A phenylalanine on one helix of the target, flanked by leucine and methionine side chains, is the landmark of this site, a greasy patch with acidic residues along its rim. The target is a response regulatory domain-containing protein from Azorhizobium, and the binder is a 63-residue minibinder.

Target sequence: MASAAYRPDLSDASPTVLVAEDDAFLRLMIADALRDAGITVIEAATADEAFTALAAGLVVHAVFTDVRMPGSMDGVELRRRLGAHWPDLPVVVTSGDLDPTVAAQLPDFVAKPYDLETVVVLILDRLRG

Starting binder: MKELKVEEPVEIEEGGEKYIVFTLTIDGEKMELVVPADSPERVEKNKKRFERVVPELREILNQ

Predicted starting complex, target first:
Amino acid sequence: MASAAYRPDLSDASPTVLVAEDDAFLRLMIADALRDAGITVIEAATADEAFTALAAGLVVHAVFTDVRMPGSMDGVELRRRLGAHWPDLPVVVTSGDLDPTVAAQLPDFVAKPYDLETVVVLILDRLRG
Amino acid sequence: MKELKVEEPVEIEEGGEKYIVFTLTIDGEKMELVVPADSPERVEKNKKRFERVVPELREILNQ
């Protein structure tokens, strides 16, 4: 039995996730997996692009970011800045080569290689909460 | 002008675990995506995803 249903207005469409990944192949693969799950995906090739879009007013409900990307900041720095500006925004960080002690300090970290569906499930979980 | 070569996905086993490797080459540089291959359903889903993504990647590379 469902509880009293909240009726979404037009602004309550599918959730939006920002994916920051410089490897276009991986970026398109994870974006496709997220879209298959009903998520709207905005893609960024760098942490600088991702931060600039959010600072300009792009509204997203979660961020999935790689660590090593070209530009002025990496994904760990992106996460730190997002936490300072939008403390309730979930940020999931992924890497194949991040120092384990740094990774242990991240609230949401996914080691590469990862299963795309495992990431989708994690993102969906963070979108609920 | 960028050239994309797409290889058939291959299943490998390392340390008793199965993986599927999606491989393509962009201007001579090889790119690989390694995904766990723990169920046939997920393997097939990811192969179909790869097929959808390749044309999108070609468009990005030809910009």
């Amino acid at each position: 039995m469902a509880s009293a249903a909240y009726r979404p207005d037009l602004s309550d469409a599918s959730p939006t996730v920002l994916v920051a990944e410089d490897d276009a192949f991986l970026r398109l693969m994870i974006a496709d997996a997220l879209r298959d799950a009903g998520i709207t995906v905005i893609e960024a090739a760098t942490a600088d692009e991702a931060f600039t879009a959010l600072a300009a007013g792009l509204v997203v409900h979660a961020v999935f970011t790689d660590v090593r990307m070209p530009g002025s900041m990496d994904g760990v720095e992106l996460r730190r800045r997002l936490g300072a500006h939008w403390p309730d925004l979930p940020v999931v960080v992924t890497s194949g080569d991040l120092d384990p002690t740094v990774a242990a300090q991240l609230p949401d970290f996914v080691a590469k290689p990862y299963d795309l569906e495992t990431v989708v499930v994690l993102i969906l979980d963070r979108l609920r909460g | 002008m960028k050239e994309l070569k797409v290889e058939e996905p291959v299943e490998i086993e390392e340390g008793g675990e199965k993986y599927i490797v999606f491989t393509l080459t962009i201007d001579g540089e090889k790119m690989e995506l390694v995904v766990p291959a723990d169920s046939p359903e997920r393997v097939e889903k990811n192969k179909k995803r790869f097929e959808r993504v390749v044309p999108e990647l070609r468009e990005i590379l030809n910009q």

Every structure and outcome here is a computed prediction, untested by experiment.

At the start, the binder's third and fourth strands and its helix gather around target Phe25. The helix also covers target Leu28 and Met29 and forms salt bridges with the acidic rim. Each mutant is made from, and compared with, the best design so far, called the reference.

## Asparagine at 42

Q: What happens with asparagine in place of Arg42, on the binder's helix?

A: Predicted binding is essentially unchanged, and the starting design remains the reference. Arginine lies against target Asp115 and forms a salt bridge with it, whereas asparagine makes no lasting contact. That ion pair apparently contributes little.

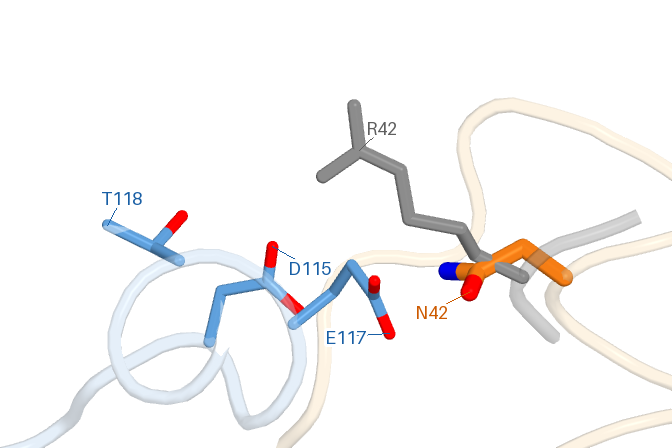
Asparagine (orange) in place of binder Arg42 (gray), with target Asp115, Glu117 and Thr118 in blue. Each close-up shows one of several predicted models, with close polar atoms joined by dashes; the description keeps to bonds found in a majority of the models.

## Glutamine at 24

Q: How does the binder fare with glutamine in place of Leu24, on its third strand?

A: It ranks worse, so leucine stays. Both side chains rest against target Phe25, but a polar amide is probably a poorer partner for that ring. Elsewhere, binder Lys45 loses its salt bridge to target Glu117, which may add to the cost.

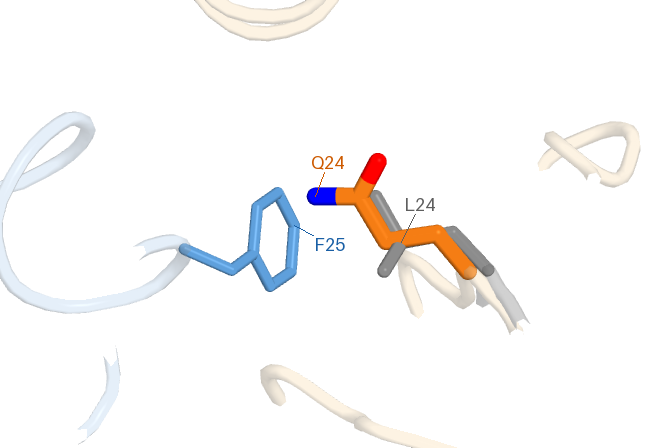
Glutamine in place of binder Leu24, beside target Phe25.

## Phenylalanine at 35

Q: What about phenylalanine in place of Val35, on the binder's fourth strand?

A: This mutant is predicted to bind more tightly and becomes the reference. Valine only grazes target Tyr114, while the ring reaches target Leu26, Met29 and Leu116. Binder Met31 also gains contact with target Phe25, and binder Leu33 loses target Met29. The benefit may come from this rearranged hydrophobic packing as a whole.

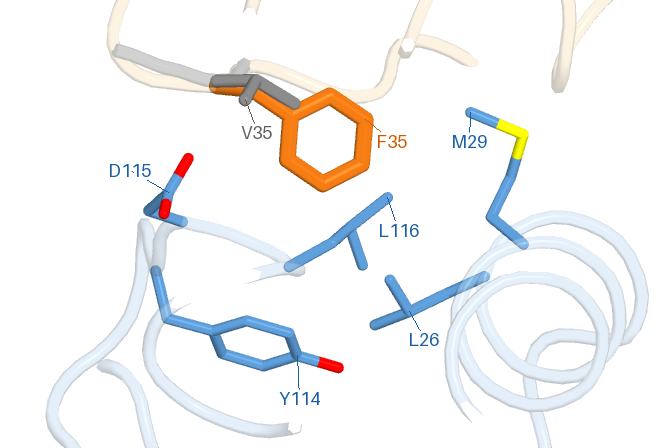
Phenylalanine in place of binder Val35, with target Leu26, Met29, Tyr114, Asp115 and Leu116.

## Leucine at 42

Q: With Phe35 carried forward, what does leucine in place of Arg42 do on the binder's helix?

A: It ranks about the same, and arginine is kept. Leucine still leans on target Asp115 but cannot form the salt bridge. As with asparagine, the charge here seems dispensable.

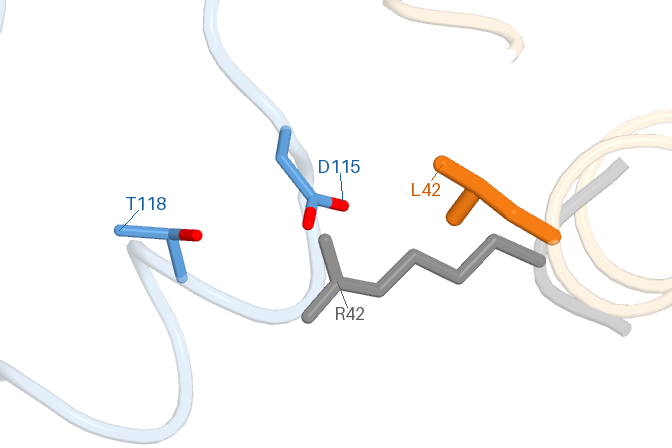
Leucine in place of binder Arg42, with target Asp115 and Thr118.

## Glutamate at 34

Q: Suppose the binder's fourth strand carries glutamate in place of Val34. What follows?

A: The predicted effect is neutral, and the reference stands. Valine merely brushes target Pro113, and glutamate finds no steady partner, so there is probably little to lose. Binder Pro36 also gives up its contact with target Tyr114, at no evident cost.

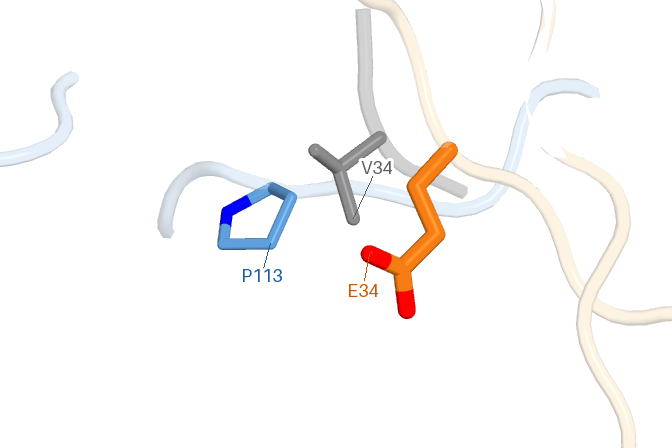
Glutamate in place of binder Val34, with target Pro113.

## Tryptophan at 60

Q: What is the effect of tryptophan in place of Ile60, near the end of the binder's helix?

A: Predicted binding is reduced, and the mutation is dropped. Isoleucine sits against target Leu28, while tryptophan holds no stable contact. Binder Glu56 also loses target Leu28, and binder Leu57 loses target Ala24, suggesting that the bulky ring unsettles this end of the helix.

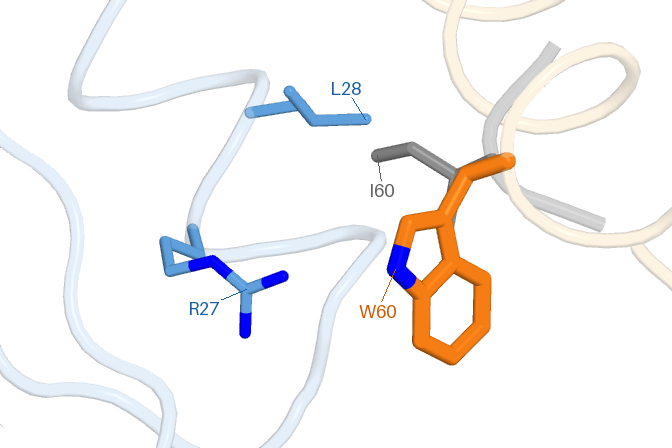
Tryptophan in place of binder Ile60, with target Arg27 and Leu28.

## Isoleucine at 34

Q: Back on the binder's fourth strand, how does isoleucine in place of Val34 compare?

A: It ranks level with the reference, which keeps valine. Despite its extra carbon, isoleucine only skims target Pro113, just as valine does.

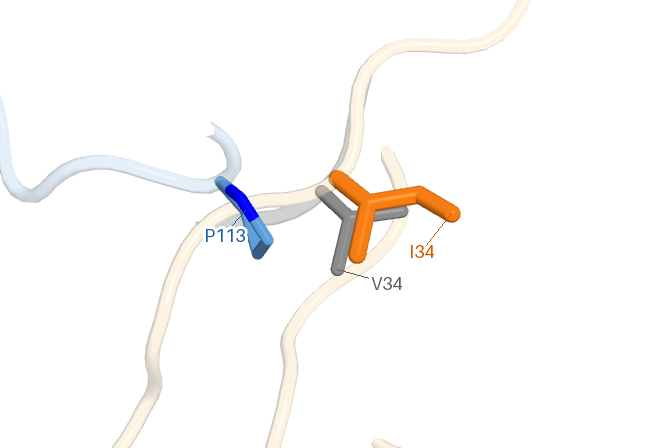
Isoleucine in place of binder Val34, with target Pro113.

## Phenylalanine at 31

Q: What comes of phenylalanine in place of Met31, on the same binder strand?

A: Predicted binding is about the same, so methionine stays. The flexible methionine lies against target Phe25, whereas the new ring hardly reaches it. Neighbouring aromatic rings need not stack, and this contact appears to be a minor one.

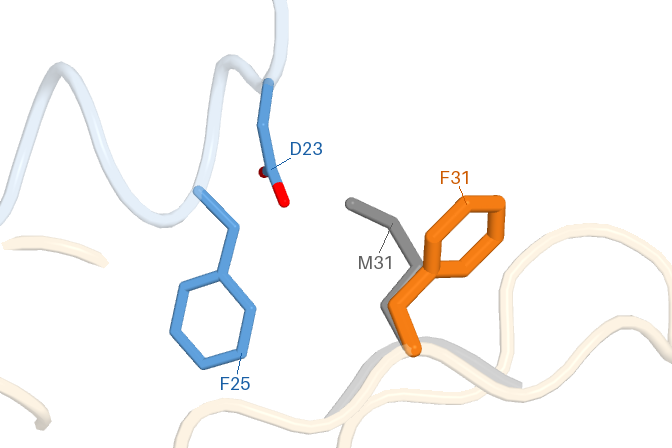
Phenylalanine in place of binder Met31, with target Asp23 and Phe25.

## Glycine at 36

Q: How does the binder respond to glycine in place of Pro36, on its fourth strand?

A: It is predicted to bind more weakly, and proline is retained. Proline rests on target Tyr114 and Asp115; glycine instead makes a backbone-to-backbone hydrogen bond with that tyrosine. Binder Phe22 and Val34 gain contact with target Met29 and Pro113, respectively, but binder Asp38 now sits near the like-charged target Asp115. Repulsion, lost proline packing and a looser backbone may together outweigh the gains.

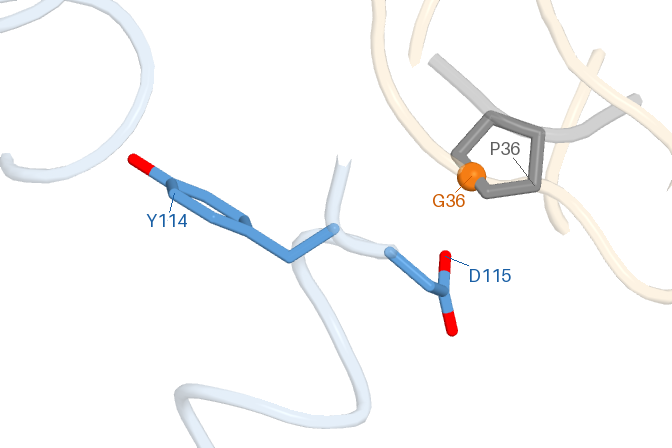
Glycine in place of binder Pro36, with target Tyr114 and Asp115.

## Serine at 35

Q: And serine in place of Phe35, next door on the binder?

A: The mutant ranks about the same, and phenylalanine stays. Serine gives up the ring's contacts with target Leu26, Met29 and Leu116 and only grazes target Asp115. Binder Phe22, Pro36 and Arg42 also lose packing. Binder Leu33, however, now reaches target Met29 and Leu116, which may compensate. The contacts do not fully explain why serine matches phenylalanine when valine does not.

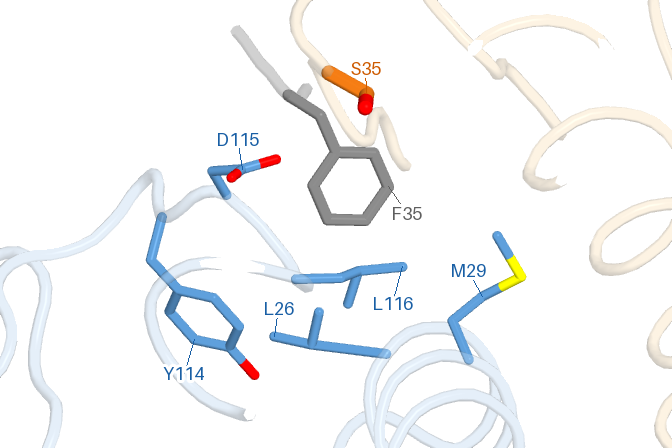
Serine in place of binder Phe35, with target Leu26, Met29, Tyr114, Asp115 and Leu116.

## Alanine at 24

Q: What does alanine in place of Leu24 do on the binder's third strand?

A: Predicted binding is effectively unchanged, and the reference holds. Like leucine, the lone methyl group meets target Phe25. Set beside glutamine, this suggests that being nonpolar matters more here than being large.

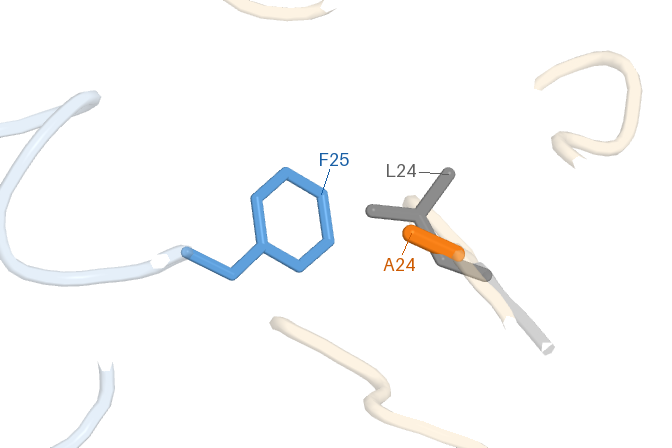
Alanine in place of binder Leu24, beside target Phe25.

## Glutamate at 49

Q: What happens with glutamate in place of Arg49, midway along the binder's helix?

A: The mutant ranks far worse and is discarded. Arginine lies across target Met29, Asp32 and Ala33 and forms salt bridges with target Asp32, Asp36 and Glu117. With glutamate, the binder cannot be placed reliably, so its contacts are unknown. Repulsion from that acidic cluster is the likely cause.

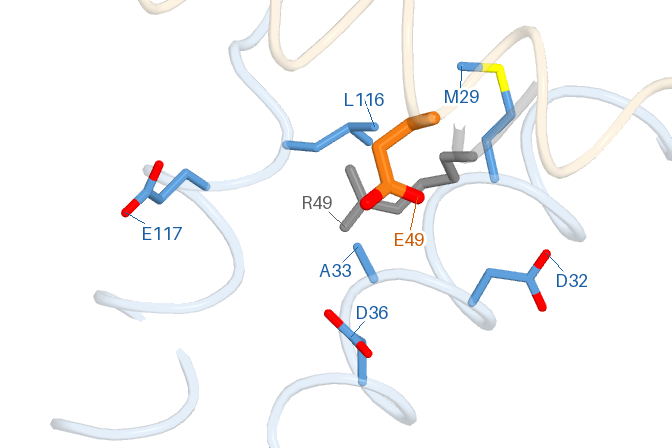
Glutamate in place of binder Arg49, with target Met29, Asp32, Ala33, Asp36 and Glu117.

## Alanine at 53

Q: One turn further along the binder's helix, what about alanine in place of Val53?

A: The predicted effect is negative, so valine remains. Its branched side chain nestles against target Leu28 and Met29, which alanine scarcely reaches. The smaller residue probably leaves a gap over the hydrophobic patch.

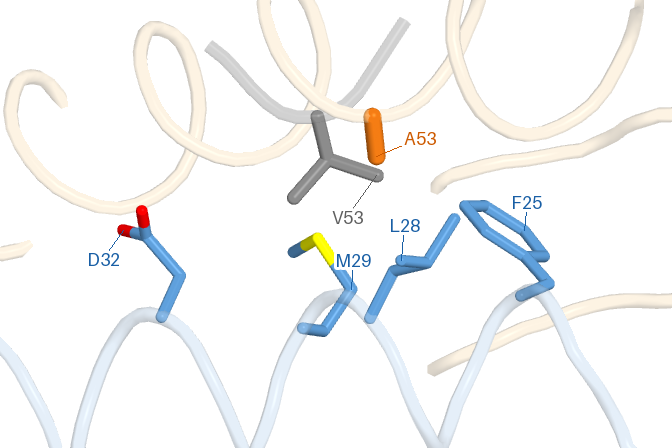
Alanine in place of binder Val53, with target Phe25, Leu28, Met29 and Asp32.

## Alanine at 49

Q: How does the binder fare with alanine in place of Arg49, on its helix?

A: Predicted binding is greatly reduced, and arginine stays. Alanine keeps only the contact with target Met29, losing the salt bridges to target Asp32, Asp36 and Glu117. Since alanine brings no repelling charge, arginine's own charge and reach appear to be what counts.

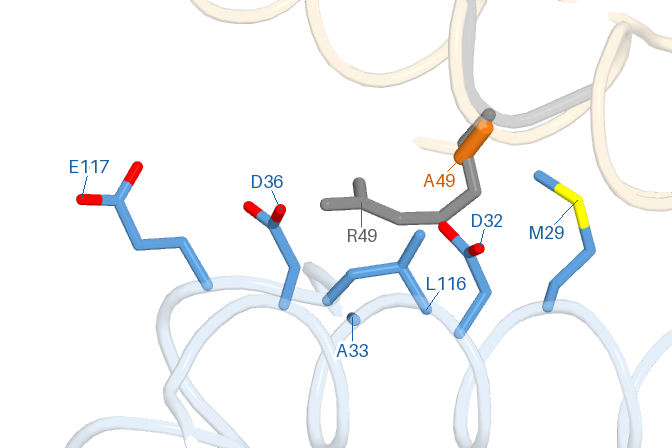
Alanine in place of binder Arg49, with target Met29, Asp32, Ala33, Asp36 and Glu117.

## Valine at 24

Q: What is the effect of valine in place of Leu24, on the binder's third strand?

A: Predicted binding is improved, and this mutant becomes the reference. Valine meets target Phe25, as leucine, alanine and glutamine all do, so the contacts alone do not explain the gain. Plausibly, valine keeps the spot nonpolar while its beta-branched shape suits a strand.

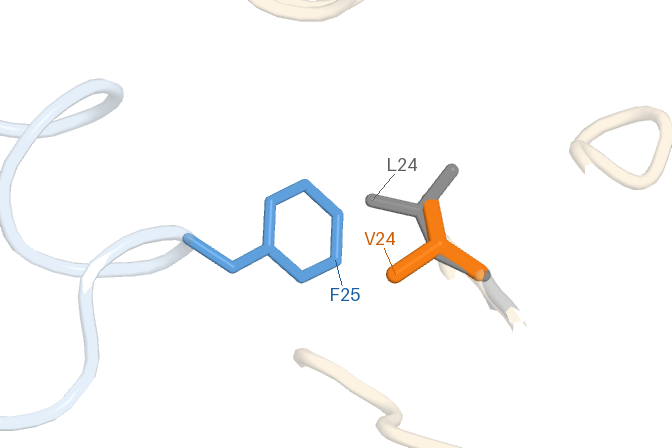
Valine in place of binder Leu24, beside target Phe25.

## Glutamine at 56

Q: With Val24 and Phe35 carried forward, what does glutamine in place of Glu56 do on the binder's helix?

A: The predicted effect is neutral, and glutamate is kept. Both side chains touch target Leu28. Glutamine removes a negative charge close to target Asp32, so that repulsion seems to cost little.

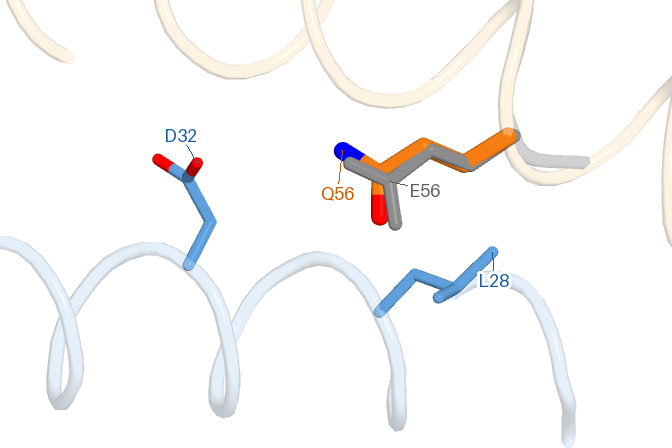
Glutamine in place of binder Glu56, with target Leu28 and Asp32.

## What the target wants

The best design overall has valine in place of Leu24 and phenylalanine in place of Val35. It ranks better than the start, and its interface is predicted with confidence.

Final binder: MKELKVEEPVEIEEGGEKYIVFTVTIDGEKMELVFPADSPERVEKNKKRFERVVPELREILNQ

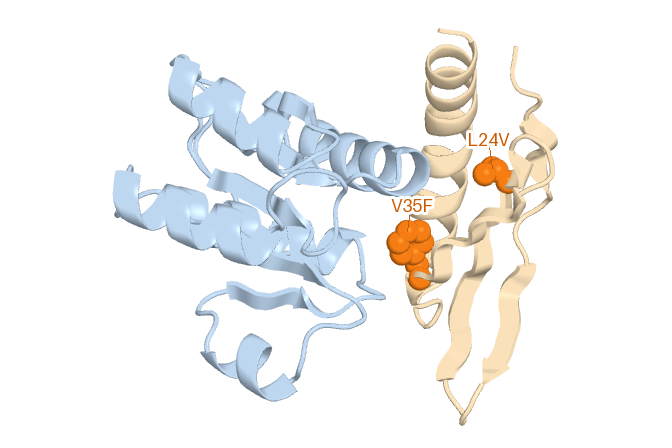
The final complex, with the target pale blue, the binder pale orange and the side chains that differ from the start as orange spheres.

Above all, the predictions favor arginine at binder position 49, facing target Asp32, Asp36 and Glu117. They also favor nonpolar cover for target Phe25, Leu28 and Met29, which binder Phe22, Val24, Leu33, Phe50, Val53, Leu57 and Ile60 supply, though only positions 24, 53 and 60 among these are probed. Valine does best at binder position 24, and proline is preferred at 36. At binder position 35, phenylalanine beats valine, yet serine does about as well, so a ring is not essential. Binder positions 31, 34, 42 and 56 tolerate the mutations tried.

The predictions weigh most heavily against reversing or removing the binder's charge at 49, and also disfavor a polar amide at 24, glycine at 36, a smaller side chain at 53 and bulky tryptophan at 60.